Researcher: A lone phenylalanine sits among the strand residues of this site on a pyocin S6 family toxin immunity protein from the Pseudomonas syringae group. The binder is an 81-residue helical miniprotein.

Target: MAERHRNTVEVIFLSISGFYSDSWDDSLQYEGDITQELEPGVLAAMGWASMQHVPPDEHILTADQVKAVMKILGDPVRNDLVYYIGASVKRIPLPS

Starting binder: EEDIYRAIRNMHRFFFHQFLKLKEKGSSNTSEYIKSMKIILKKFAKLLNDLLKNDISDEEAYEKAMELKKDFEEILEKAKQ

The two are predicted to dock like this:
Amino acid sequence: MAERHRNTVEVIFLSISGFYSDSWDDSLQYEGDITQELEPGVLAAMGWASMQHVPPDEHILTADQVKAVMKILGDPVRNDLVYYIGASVKRIPLPS
Amino acid sequence: EEDIYRAIRNMHRFFFHQFLKLKEKGSSNTSEYIKSMKIILKKFAKLLNDLLKNDISDEEAYEKAMELKKDFEEILEKAKQ
Repeated sequence: MAERHRNTVEVIFLSISGFYSDSWDDSLQYEGDITQELEPGVLAAMGWASMQHVPPDEHILTADQVKAVMKILGDPVRNDLVYYIGASVKRIPLPS
Repeated sequence: EEDIYRAIRNMHRFFFHQFLKLKEKGSSNTSEYIKSMKIILKKFAKLLNDLLKNDISDEEAYEKAMELKKDFEEILEKAKQ
């Protein structure tokens, strides 16, 4: 296998997910990746100074945090969901 | 193709959600199940951190995640009885 990881850069970003709060249906109902452009606003809404201060665990958003984050993302708030946010990573190909 | 980190993170979020649902029910013998599930959730968190640091390969991380998934599901089944 060629060394594919040598030709990529890892980008760490915030990701939010939503599940039904009062249902046995455990399927993922919402997933939103926070762009680098929107990241500072989302960090501020969570009370985090930077990506370095994001704990590695998953974090439940309060009602106020959901409102603030969804406004930044431009998505409607769904009152039937509980939302979680945490760090994620993706690999981006380097120009050759 | 789906990112391995994203797949494991979604497993962790899914099981964390199931853990909270079980805690909310509040069975009389919940403390042992809750303790066991918290240990597994912490192992998921460590696994995700190891991936972020490149301390573990994608393949090894996914295998470990599937083992954690099996362990968590066994506890859930016992807790529902």

Modeller: Structures and outcomes here are all computed, so each verdict reflects a predicted interface rather than an experiment. Each design is compared with the reference, the best so far, and only a new reference passes its mutations on.

Researcher: What about D to Y at position 3, Y to V at position 5 and R to Y at position 9?

Modeller: The starting binder has no reliable placement, so the old contacts are unknown. Together these are predicted to be harmful. The design also lacks a reliable placement, leaving no structural explanation.

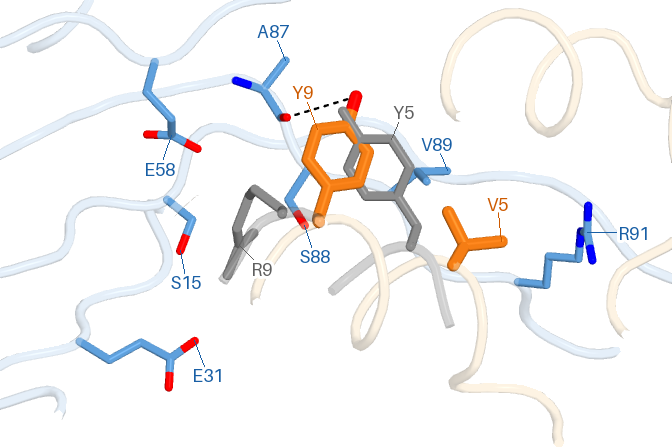
Binder positions 9 (R to Y) and 5 (Y to V) near target E58 and S88, with old side chains gray, new ones orange and target residues blue. Only one of the repeated predictions is pictured each time, with dashes for its possible hydrogen bonds; some don't hold up in repeat predictions, and the text doesn't count them.

Researcher: And F to Q at position 14, in the first helix?

Modeller: The old contacts are again unknown. This is predicted to stabilize the complex and becomes the reference. The binder now settles into place with Q14 against target F19, that lone phenylalanine. A smaller, polar side chain may fit more easily there.

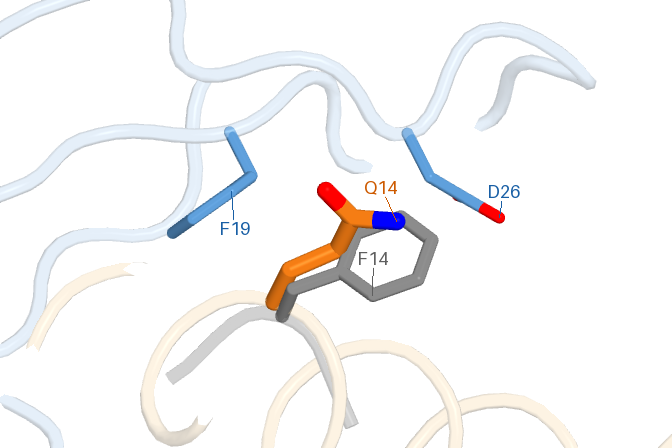
F to Q at position 14, with target F19 and D26.

Researcher: Binder R9 rests on target S88. What does R to L at position 9 do?

Modeller: It is predicted to be harmless, without gain, so the reference stays. Leucine only grazes target E58, A87 and S88, suggesting that the charge here is dispensable.

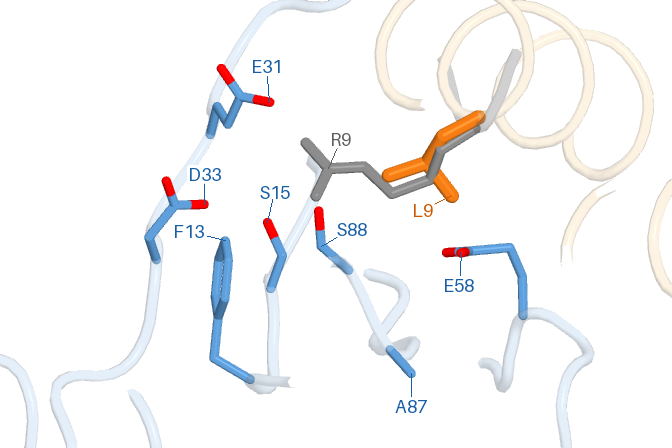
R to L at position 9, with target E58, A87 and S88.

Researcher: Next is R to Y at position 13. The arginine hydrogen-bonds to target S15, lies against S17 and F19, and forms salt bridges with E31 and E58.

Modeller: That is predicted to destabilize the complex severely, and the binder loses its defined placement. This acidic patch probably needs a flexible, positive side chain, which tyrosine cannot supply.

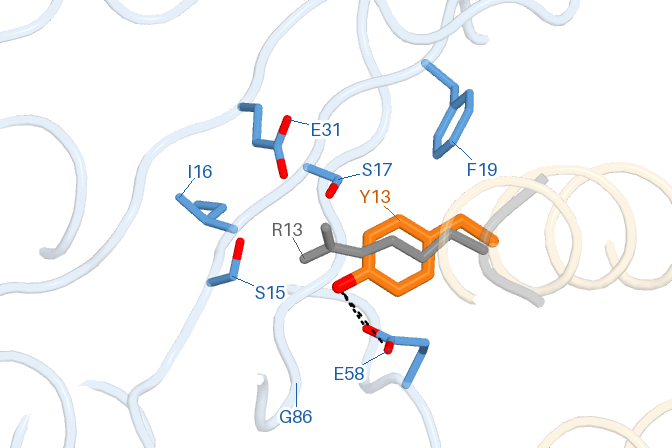
R to Y at position 13, with target S15, E31 and E58.

Researcher: What about Q to R at position 14, where glutamine touches target F19?

Modeller: The prediction is that it is harmful. Arginine keeps that contact and pairs with target D26, but binder K21 loses its bridge to D26, and binder R13 its bridge to target E31. The added charge may compete with existing partners.

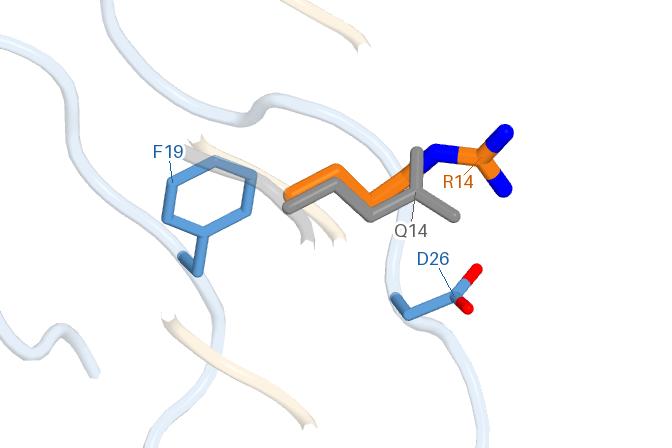
Q to R at position 14, with target F19 and D26.

Researcher: Now L to Y at position 20, A to Y at position 45 and K to R at position 80. The leucine touches target Y84, the alanine grazes target P56 and D57, and the lysine has no consistent partner.

Modeller: The combination is predicted to be helpful, and all three enter the reference. Binder Y20 reaches target I60 as well as Y84, and binder Y45 lies against target P56 and D57. Binder R13 loses its bridge to target E58. The larger rings plausibly cover more surface, but no single mutation can be credited.

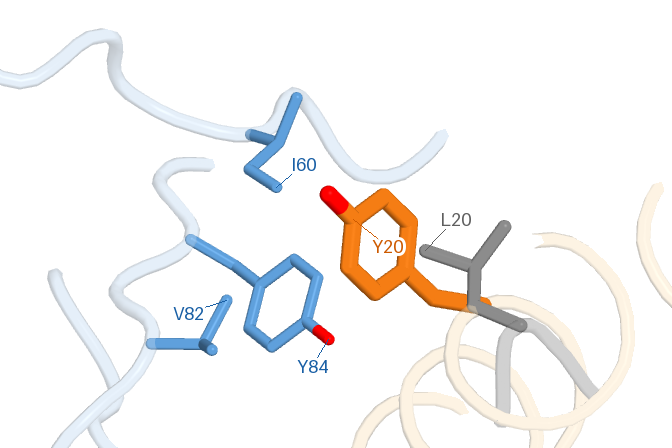
L to Y at position 20, with target I60, V82 and Y84.

Researcher: Binder Y5 sits on target S88 and V89. How does Y to L at position 5 fare?

Modeller: It is predicted to stabilize the complex, giving a new reference. Leucine lies along target V89, K90 and R91. Binder L48 gains contact with target S88 and V89, and binder L52 with target I12, so removing the ring may let the second helix approach.

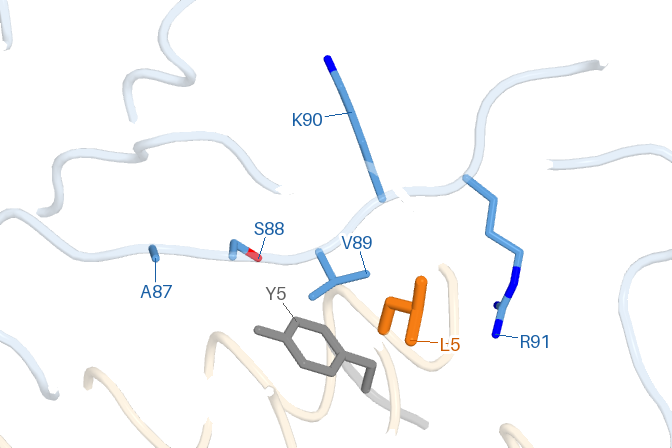
Y to L at position 5, with target S88, V89, K90 and R91.

Researcher: In the third helix, binder D58 hydrogen-bonds to target H5 and pairs with R91. What about D to N at position 58?

Modeller: This is predicted to be very harmful. Asparagine holds neither partner, and binder L5 and L48 lose contact with target V89. Since the shape hardly changes, the negative charge probably anchors this end.

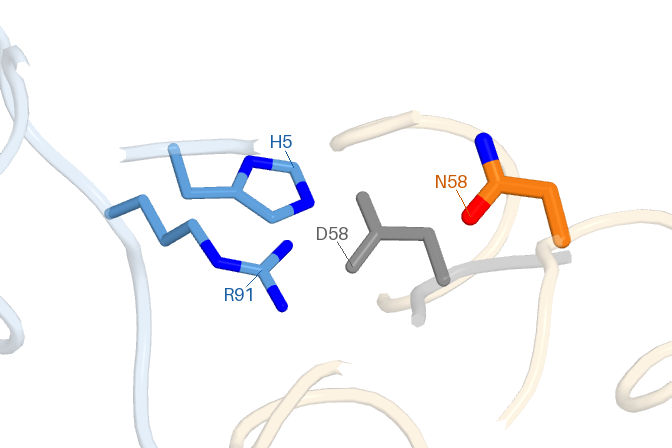
D to N at position 58, with target H5 and R91.

Researcher: And N to Q at position 54, a loop residue touching target R4?

Modeller: The predicted stability is essentially unchanged, so the reference stands. Glutamine hydrogen-bonds to target E10 instead, apparently an even trade.

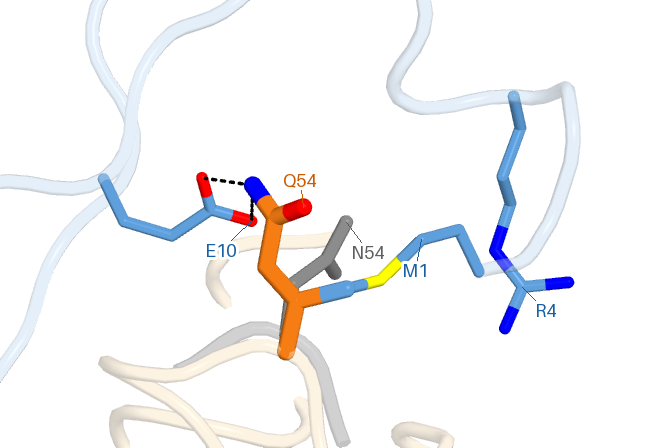
N to Q at position 54, with target R4 and E10.

Researcher: What of R to V at position 9, where arginine still meets target S88?

Modeller: Valine is predicted to destabilize the complex. It only brushes target S88 and V89, and binder L48 loses both. Leucine is tolerated in an earlier reference, so valine's short reach or poor helix propensity seems likelier to blame than lost charge.

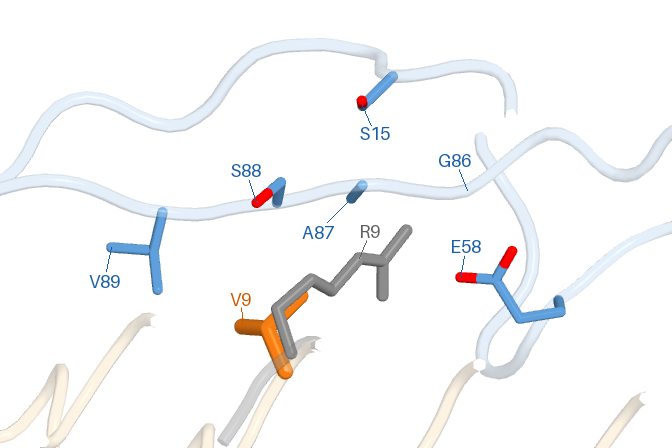
R to V at position 9, with target S88 and V89.

Researcher: Consider Q to M at position 18, Y to F at position 45 and D to E at position 58. Currently these hydrogen-bond to target D26, touch target P56, and engage target H5 and R91, respectively.

Modeller: As a set, they are predicted to be harmful. Methionine touches D26 without the hydrogen bond, phenylalanine keeps P56, and glutamate pairs with target R4 and R91 but loses H5. Either lost hydrogen bond could contribute.

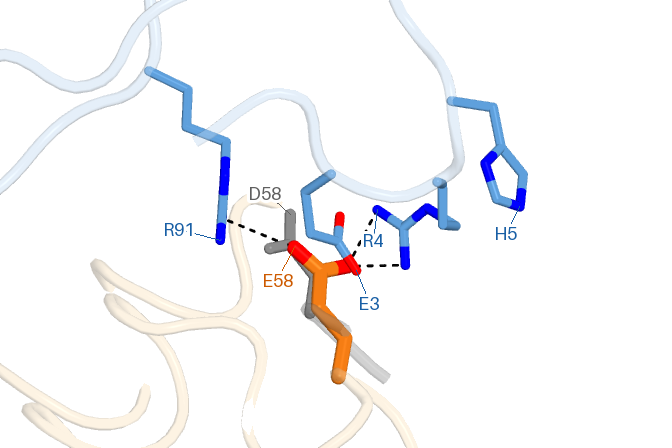
D to E at position 58, with target R4, H5 and R91.

Researcher: Then L to D at position 5, K to S at position 21 and D to Y at position 58? The leucine covers target V89 through R91, the lysine engages target D26 and the S23 backbone, and the aspartate holds target H5 and R91.

Modeller: These are predicted to destabilize the complex greatly. Binder D5 pairs with target R91 but gives up the packing, and serine has no lasting partner. Tyrosine touches target H5 and hydrogen-bonds to R91, without a charge. The losses probably outweigh the new bridge, though their shares are unknown.

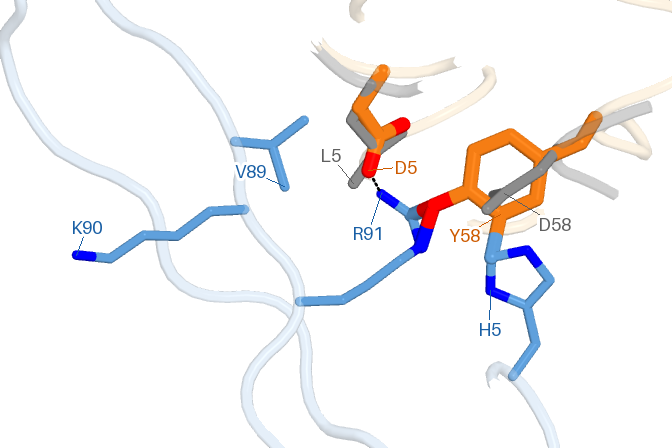
L to D at position 5 and D to Y at position 58, with target H5, V89 and R91.

Researcher: Binder L51 only skims target E10 and R91. What does L to Y at position 51 do?

Modeller: A harmful effect is predicted. Tyrosine scarcely reaches target R91, while binder L5 loses R91 and binder L48 loses target S88 and V89. The ring may disturb its neighbours.

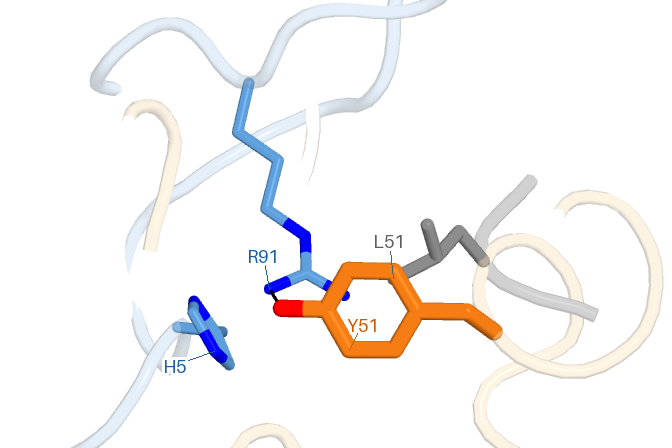
L to Y at position 51, with target H5 and R91.

Researcher: How about F to L at position 16, Y to N at position 45 and E to Q at position 59? The phenylalanine contacts target D57, E58 and Y84, the tyrosine contacts target P56, and the glutamate has no regular partner.

Modeller: Together they are predicted to be strongly harmful. Leucine retains only target E58, asparagine hardly meets P56, and glutamine stays unengaged. Lost aromatic packing is the likely cause, though neither ring is changed alone.

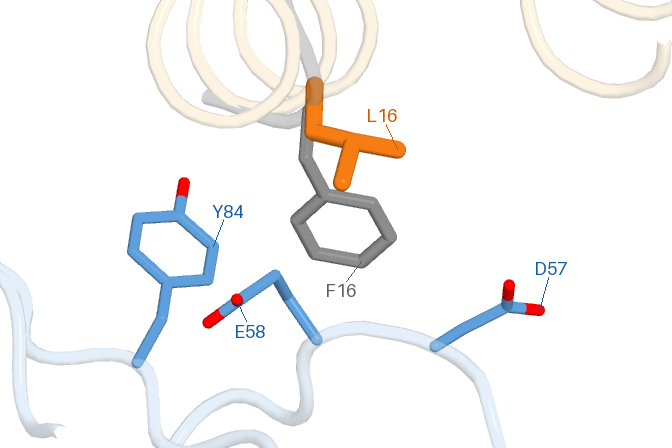
F to L at position 16, with target D57, E58 and Y84.

Researcher: Take R to Q at position 9, R to K at position 13 and L to I at position 41. Binder R9 touches target S88, binder R13 engages target S15, S17, F19 and E31, and binder L41 grazes target D57.

Modeller: This design is predicted to be harmless but no better, so the reference remains. Glutamine hydrogen-bonds to the target V89 backbone, lysine to target S15 and S88, and isoleucine loses contact. Keeping a flexible positive residue at position 13 may suffice. Binder L48 loses its contacts here too, so that loss alone need not be costly.

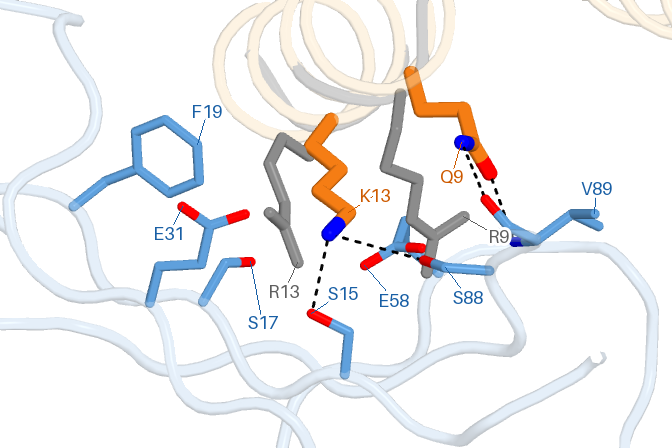
R to K at position 13 and R to Q at position 9, with target S15, S88 and V89.

Researcher: Binder R6 pairs with target E31. What about R to E at position 6?

Modeller: The mutation is predicted to destabilize the complex. Glutamate puts a negative charge beside target E31, probably turning attraction into repulsion.

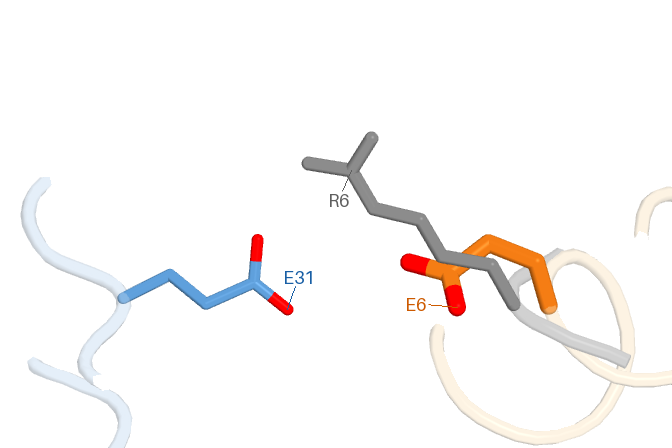
R to E at position 6, with target E31.

Researcher: Which design is best overall?

Modeller: The one carrying L5, Q14, Y20, Y45 and R80. It is predicted to stabilize the complex far more than the starting binder, with a confidently modelled interface.

Final binder: EEDILRAIRNMHRQFFHQFYKLKEKGSSNTSEYIKSMKIILKKFYKLLNDLLKNDISDEEAYEKAMELKKDFEEILEKARQ

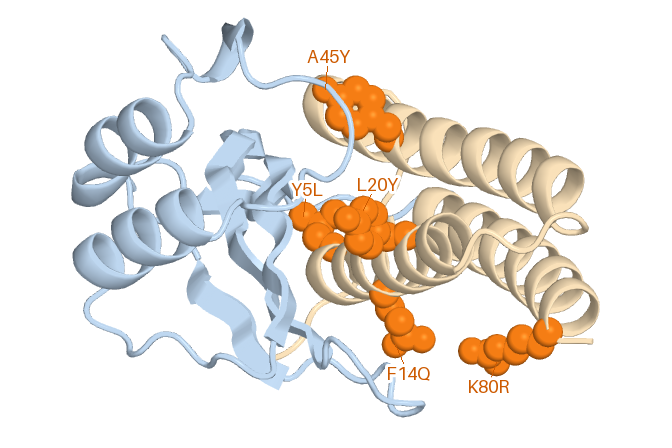
The final complex, target pale blue and binder pale orange, with side chains that differ from the start as orange spheres.

Researcher: What does this target want from a binder?

Modeller: The predictions favor positive side chains at binder positions 6 and 13, facing target E31, and aspartate at 58, facing target H5 and R91. They favor leucine at 5 along target V89 to R91, and glutamine at 14 against target F19.

With support only from combined mutations, they favor aromatic rings at binder positions 16, 20 and 45, covering target Y84, I60 and P56, and Q18 and K21 beside target D26. Binder positions 9 and 54 allow some variation. The predictions argue against tyrosine at 13 or 51, valine at 9, arginine at 14, a negative charge at 6 and losing the charge at 58.